Antibody mutations at the surface of a bacterial response regulator

The target was a response regulator transcription factor from Pseudomonadota, or possibly a single domain of one. The site addressed by the binder, an antibody Fv, was made up of helices and the loops beside them.

Target sequence: LTEREHDVLLRVAKGYTLPEIAVQLGLSRQTISDYVKNIYRKLNVSSRAEAALEAQRLGLFRSAASSAAMAR

Starting antibody: VH: QVQLVQSGAEVKKPGSSVKVSCKASGYTSTDKEIHWVRQAPGQGLEWMGWIDIDEGVFQYNEKFKGRVTITADKSTSTAYMELSSLRSEDTAVYYCARFTKDRSYWGQGTTVTVSS VL: DIQMTQSPSSLSASVGDRVTITCKASQNIGKYLAWYQQKPGKAPKSLISSATSLDSGVPSRFSGSGSGTDFTLTISSLQPEDFATYFCQQSYRGPSTFGQGTKVEIK

Folding the sequences together gives this model.
């Protein structure tokens, strides 16, 4: 994952919505939507919960597992 | 089909406020954002901010320095833009809009005239 | 903020002419650019989305090209109803920004 994709994934895993992530990162909602779609394709997942669990399984970020469990 | 219907024209005095409404219907995508854009006579388009009607998340153009307030009423699918401390240079047509991947949808525009 | 600069600011053309309008972004915006047509007293009308995608119901004489910072709107054979002002818009970052416009006038 790119560094920007990593930033987006962490926020998805923490339970932020796409509009919230857009404001936090200074990008448009459409840009964030495209990042999320690309992240899900790269991780071969189809939901926020699956994305966070897959990131934990691959060791991509340590704190995301706690946030993903809370987002469910 | 997507439609955006705005409130009627307003004539205001300097120093007062104006609140324009935009009722949205016919959502066709996952995107619930309403953007506000104004156009002064003979001028280009100036983006003012946006709000997500369902979540209430918003963002403003810093140019307006706390003079703009954008709100939404989820139950009526209506967004509002309020501009305070009006000046003559705020005379413009105010549009609400949705910008999607496939196209944009614009309200009919609301003319706000600020004169003493 | 990302500045969008259009060229030319105005042009005169005859029916049947090929018209080219350019839009330059002050930073890389990928494909996040739209083109609009506006006639006096009316709201802008969507023409092109994502730099190159023709909007539903827009005549095929309109086309868009480019990515990154340099973008072009082309009208392959100008028609009487195409005399209007054209704007580009970036939707990569907030705030979203518009070009200053290009007025296409009858020669």
């Amino acid at each position: 994952l790119t560094e920007r994709e990593h930033d987006v994934l962490l926020r998805v895993a923490k339970g932020y919505t796409l509009p919230e992530i857009a404001v936090q990162l200074g990008l448009s909602r459409q840009t964030i939507s495209d990042y999320v779609k690309n992240i899900y394709r790269k991780l071969n997942v189809s939901s926020r919960a699956e994305a966070a669990l897959e990131a934990q399984r691959l060791g991509l970020f340590r704190s995301a597992a706690s946030s993903a469990a809370m987002a469910r | 089909q997507v439609q955006l219907v705005q409130s009627g024209a307003e004539v205001k005095k300097p120093g007062s406020s104006v609140k324009v409404s935009c009722k949205a219907s016919g959502y066709t995508s996952t995107d619930k954002e309403i953007h506000w854009v104004r156009q002064a006579p003979g001028q280009g388009l100036e983006w003012m901010g946006w709000i997500d009607i369902d979540e209430g998340v918003f963002q403003y153009n810093e140019k307006f320095k706390g003079r703009v307030t954008i709100t939404a009423d989820k139950s009526t699918s209506t967004a509002y833009m309020e501009l305070s401390s009006l000046r003559s240079e705020d005379t413009a047509v105010y549009y609400c809009a949705r910008f999607t991947k496939d196209r944009s949808y614009w309200g009919q525009g609301t003319t706000v005239t600020v004169s003493s | 903020d990302i500045q969008m600069t259009q060229s030319p600011s105005s042009l005169s053309a005859s029916v049947g002419d090929r018209v080219t309008i350019t839009c330059k972004a002050s930073q890389n915006i990928g494909k996040y650019l739209a083109w609009y047509q506006q006639k006096p007293g009316k709201a802008p009308k969507s023409l092109i989305s994502s730099a190159t995608s023709l909007d539903s119901g827009v005549p095929s004489r309109f086309s868009g090209s480019g990515s990154g910072t340099d973008f072009t709107l082309t009208i392959s054979s100008l028609q009487p109803e195409d005399f209007a002002t054209y704007f580009c818009q970036q939707s990569y970052r907030g705030p979203s920004t518009f070009g200053q416009g290009t007025k296409v006038e009858i020669k």

Antibody residues are marked HC for the heavy chain or LC for the light chain, and numbered sequentially along each. All structures were computed, and every shift in binding was a prediction with no measurement behind it.

In the starting model, CDR-H2 lay against target T17, P19, E20 and V23, while CDR-H1 met target R29. CDR-L3 followed the target loop through L27 and S28, and both CDR-L1 and CDR-H3 faced the helix carrying target Q30 and D34. Each design was made from, and compared with, the best one so far, called the incumbent.

With LC I29V, the predicted hold of the antibody on the target was essentially unchanged. This CDR-L1 position made no lasting contact with the target as either isoleucine or valine, so shortening it took nothing obvious from the interface. The starting antibody remained the incumbent.

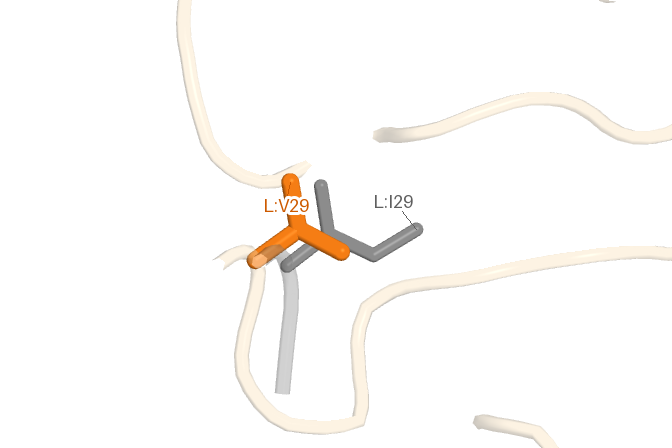
LC I29V, with the old side chain in gray and the new in orange; target residues, blue in the close-ups, are too distant to appear here. Each close-up shows one of several predicted models, with close polar atoms joined by dashes; the description keeps to bonds found in a majority of the models.

LC Y92H and LC G94I, made together in CDR-L3, appeared to improve modelled binding. The histidine gave up the tyrosine's contact with target L27, but kept the backbone hydrogen bonds to target S28 and T31 and added a side-chain hydrogen bond to T31. Where the glycine had only grazed the target loop, the isoleucine rested on target G26 and formed a backbone-to-backbone hydrogen bond with it. Elsewhere, HC Q59 met target V23, and HC K101 lost its salt bridge to target D34. Better pairing of the loops may explain the gain, though neither mutation could be credited alone. Both were carried forward.

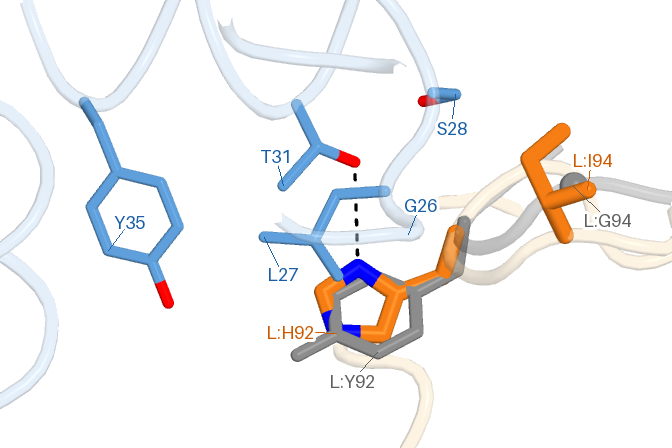
LC Y92H and LC G94I with target G26, L27, S28, T31 and Y35.

The LC S91T variant was predicted to keep about the same affinity. Serine and threonine at this CDR-L3 position both made a backbone hydrogen bond to target S28. Neither the extra methyl group nor a new contact between HC K101 and target Q30 seemed to count for much, and the serine stayed.

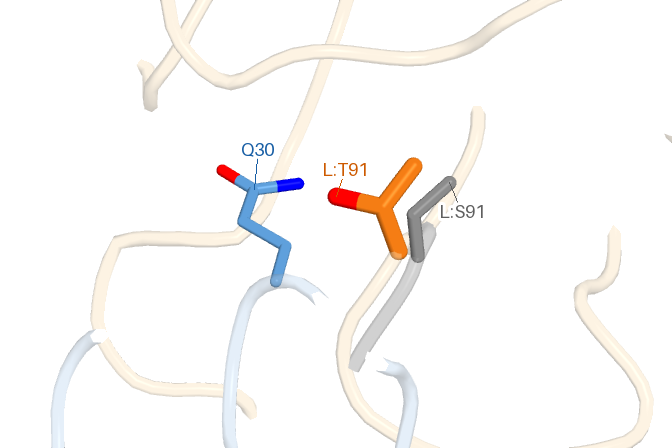
LC S91T with target Q30.

In computed binding, the HC D52Y variant was about level with the incumbent. The aspartate in CDR-H2 had only brushed target P19, whereas the larger tyrosine lay against both P19 and R29. However, HC E33 lost contact with target R29, HC W50 with target V23, and LC Y32 with target Q30. The local gain may have been cancelled by these losses, and the mutation was not kept.

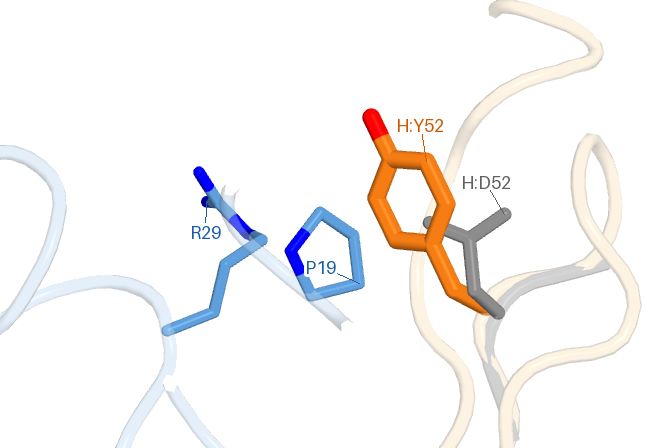
HC D52Y with target P19 and R29.

With HC E55I, the modelled grip on the target loosened. This CDR-H2 glutamate had leaned on target T17 and P19 and hydrogen-bonded to T17. Isoleucine preserved the packing, but its hydrocarbon side chain could not make the bond. That loss was the likely cost, and a new contact between LC I94 and target L27 did not make up for it. The incumbent stood.

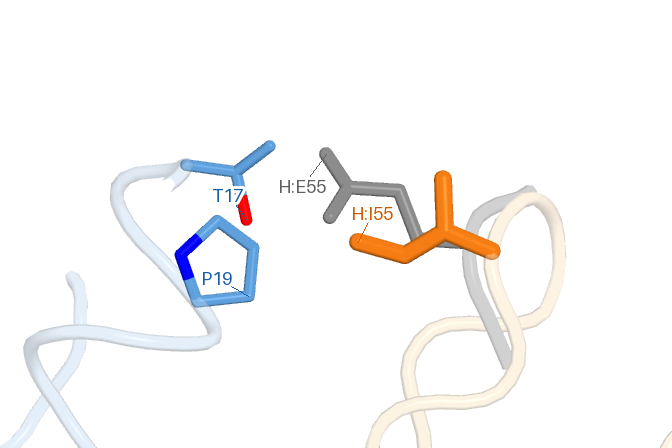
HC E55I with target T17 and P19.

HC F99I, in CDR-H3, appeared to impair predicted binding. Both side chains made only glancing contact with target Q30, and the neighbors actually gained interactions with it: a backbone hydrogen bond from HC T100 and packing from HC K101. The contacts therefore did not explain the decline. The phenylalanine, which may have supported the shape of the loop, was retained.

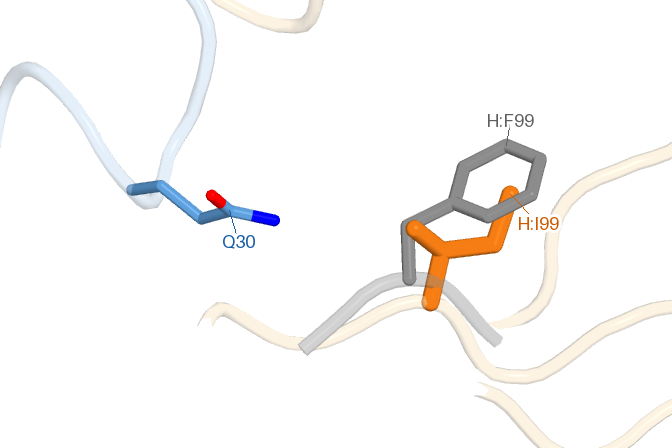
HC F99I with target Q30.

The LC I94P variant lost a great deal of predicted affinity. Proline touched target L27 but gave up the isoleucine's packing and backbone hydrogen bond with target G26, and LC Y32 slipped off target Q30. Proline has no amide hydrogen and restricts the backbone, so it probably spoiled the pairing of CDR-L3 with the target loop. A new salt bridge from HC D31 to target R29 and contact between LC H92 and target L27 did not rescue the design, which was dropped.

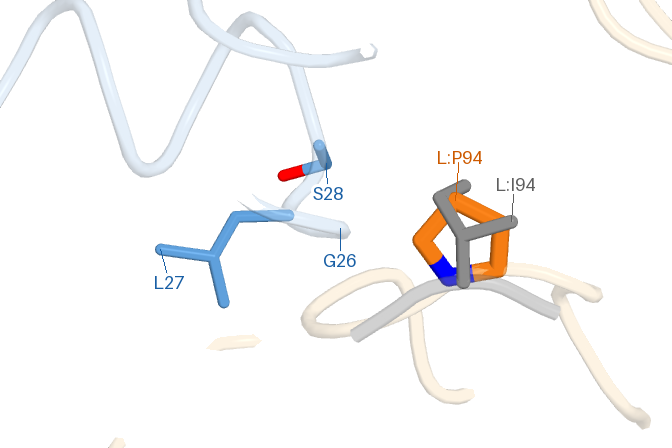
LC I94P with target G26, L27 and S28.

For the variant combining HC E33D and HC K101S, computed binding was impaired. In CDR-H1, the aspartate kept the glutamate's contact with target R29 and added a salt bridge to it. In CDR-H3, the serine removed a positive charge close to target K37 but made no stable contact of its own. Both changes looked electrostatically favorable, so the contacts left the result unexplained, and the cost could not be assigned to either mutation. Neither was adopted.

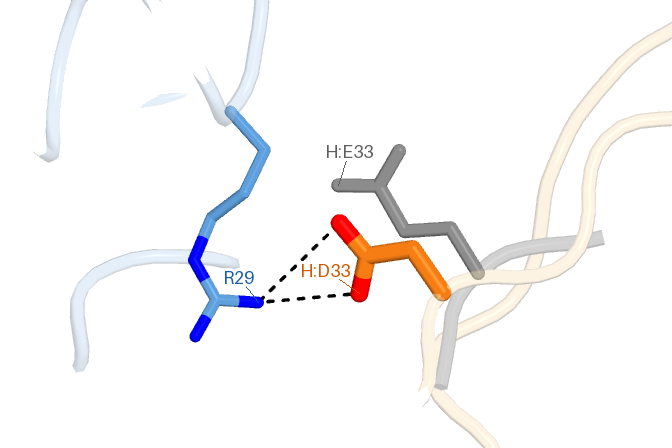
HC E33D with target R29.

With HC Q59V, the predicted hold on the target stayed much as it was. Glutamine and valine at this CDR-H2 position both sat against target V23, suggesting that the contact did not need an amide group. HC T30 gained a backbone hydrogen bond to target R29 and LC I94 reached target L27, without evident benefit. The incumbent kept its glutamine.

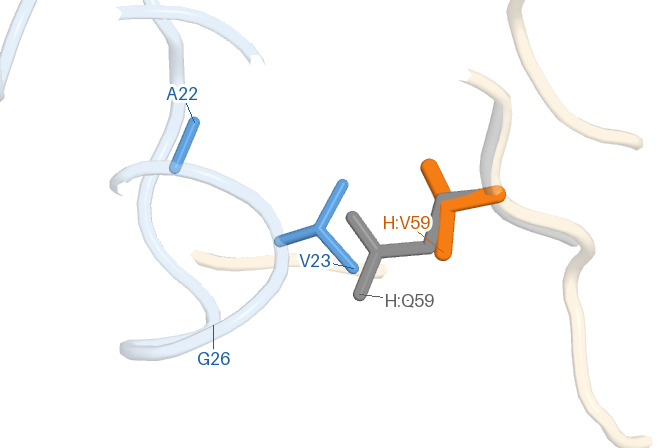
HC Q59V with target A22, V23 and G26.

HC W50Y appeared to impair modelled binding severely. The tryptophan in CDR-H2 had covered target P19 and V23, whereas the smaller tyrosine only skimmed V23. HC V57 also lost contact with target E20. Although HC D52 gained a salt bridge to target R29, this apparently could not replace a broad indole ring lying across a nonpolar patch. The tryptophan stayed.

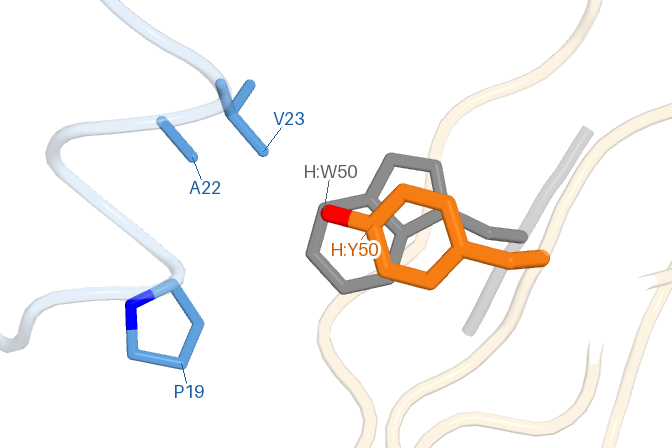
HC W50Y with target P19, A22 and V23.

The LC Y32D variant suffered a large loss of predicted affinity. The CDR-L1 tyrosine had lain along target Q30, T31 and D34, with a hydrogen bond to D34. With aspartate, the antibody could not be placed reliably on the target, so no new contacts could be described. Losing the ring and bringing a negative charge toward target D34 were both plausible causes. The mutation was discarded.

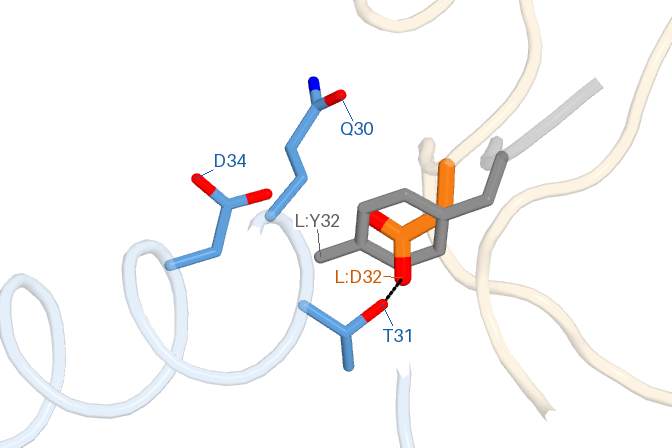
LC Y32D with target Q30, T31 and D34.

In the LC R93Y variant, computed binding was improved. The CDR-L3 arginine had touched target L27 while holding its positive charge near target R4. Tyrosine kept the leucine contact without that charge, which probably relieved a repulsion. Next door, LC I94 settled against target L27 and S28, although LC H92 lost its backbone hydrogen bond to target T31. This design became the incumbent, adding LC Y93 to LC H92 and LC I94.

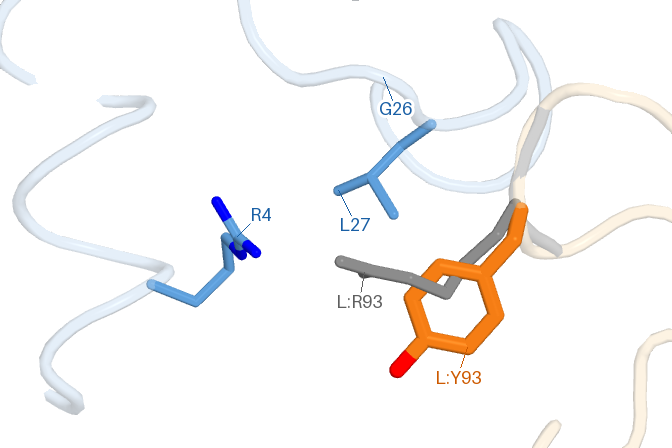
LC R93Y with target R4, G26 and L27.

With LC S91Q, the predicted hold on the target tightened. Glutamine preserved the backbone hydrogen bond to target S28 and added a hydrogen bond to target Q30. Since threonine had made little difference here in an earlier incumbent, the useful feature was probably reach: a longer side chain could bring its amide to a partner that the short hydroxyl residues had not engaged. The mutation was carried forward.

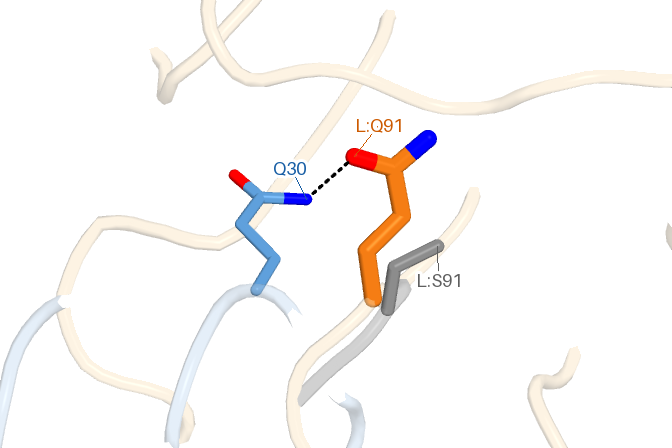
LC S91Q with target Q30.

HC T100S appeared to have little effect on modelled binding. Threonine and serine at this CDR-H3 position both sat at the very edge of contact with target Q30, so the lost methyl group had presumably contributed little. The incumbent was unchanged.

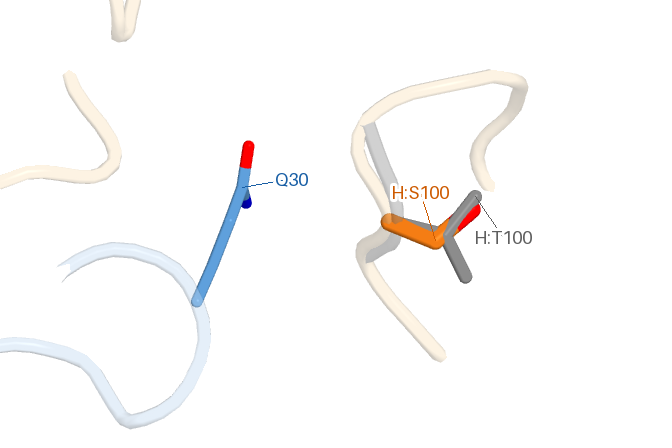
HC T100S with target Q30.

The HC T100N variant kept roughly the same predicted affinity. Asparagine gave up even the faint contact with target Q30 and found no persistent partner. Together with the serine result, this suggested that the position tolerated small polar residues without drawing much from them. The threonine remained.

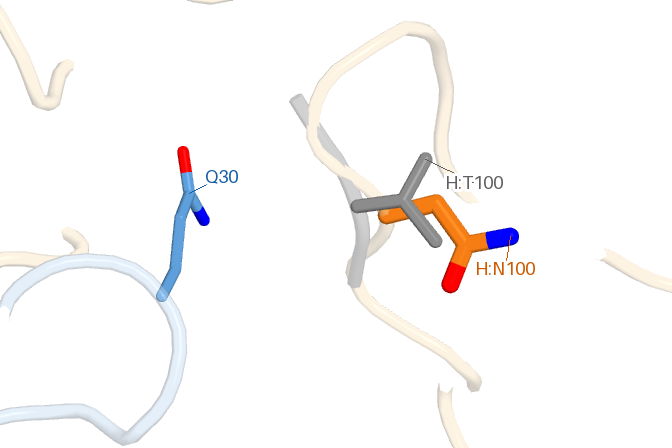
HC T100N with target Q30.

For the LC Y32R variant, computed binding was weaker. Arginine still lay against target Q30 and T31, and it formed a hydrogen bond to T31 and a salt bridge to target D34, but it lacked the tyrosine's packing on D34. The decline was smaller than with aspartate, consistent with a preference for positive over negative charge here. Still, both replacements fell short, suggesting that the flat ring and its hydroxyl fitted this helix better than either charge. The tyrosine was kept.

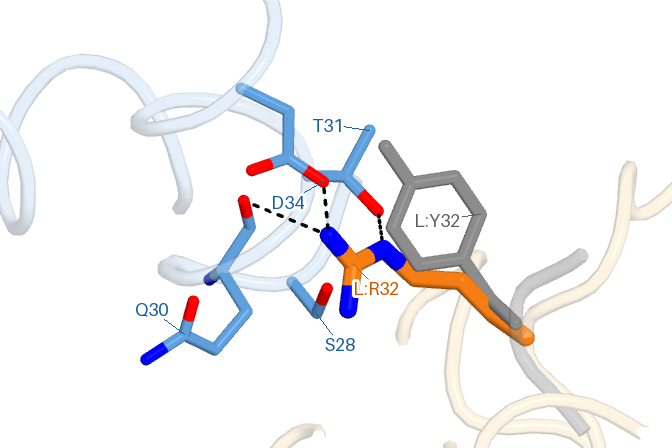
LC Y32R with target S28, Q30, T31 and D34.

The best design overall carried LC S91Q, Y92H, R93Y and G94I, all in CDR-L3, with the heavy chain untouched. It was predicted to bind far better than the starting antibody, and its interface was modelled with confidence. In that model, LC H92 and LC Y93 both contacted target L27 and hydrogen-bonded to target R4, which had originally faced a like charge.

Final antibody: VH: QVQLVQSGAEVKKPGSSVKVSCKASGYTSTDKEIHWVRQAPGQGLEWMGWIDIDEGVFQYNEKFKGRVTITADKSTSTAYMELSSLRSEDTAVYYCARFTKDRSYWGQGTTVTVSS VL: DIQMTQSPSSLSASVGDRVTITCKASQNIGKYLAWYQQKPGKAPKSLISSATSLDSGVPSRFSGSGSGTDFTLTISSLQPEDFATYFCQQQHYIPSTFGQGTKVEIK

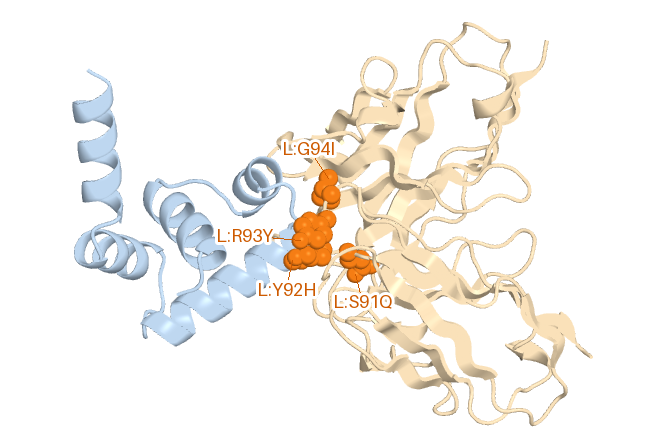
The whole final complex, with the target in pale blue, the antibody in pale orange and the side chains that differ from the start as orange spheres.

Taken together, the predictions favored a CDR-L3 whose backbone paired with target G26 and S28. Along it, they favored a long polar side chain at LC 91 to reach target Q30, and an uncharged aromatic at LC 93 beside target R4 and L27. Histidine at LC 92, bonding to target T31, and isoleucine at LC 94, covering the target loop, were favored as a pair. The rest of the modelled interface relied on tyrosine at LC 32 against the target helix, tryptophan at HC 50 by target P19, and a hydrogen-bonding glutamate at HC 55 for target T17. Phenylalanine was preferred at HC 99 for less clear reasons, while LC 29, HC 52, HC 59 and HC 100 tolerated the replacements tried.

The predictions argued most strongly against proline at LC 94, a smaller ring at HC 50 and an acidic residue at LC 32. They also disfavored arginine at LC 32 or LC 93, a purely nonpolar residue at HC 55, and the combination of HC E33D with HC K101S. New salt bridges repeatedly appeared in designs with weaker predicted binding, so this surface seemed to reward close fit and well-placed hydrogen bonds more than added charge pairs.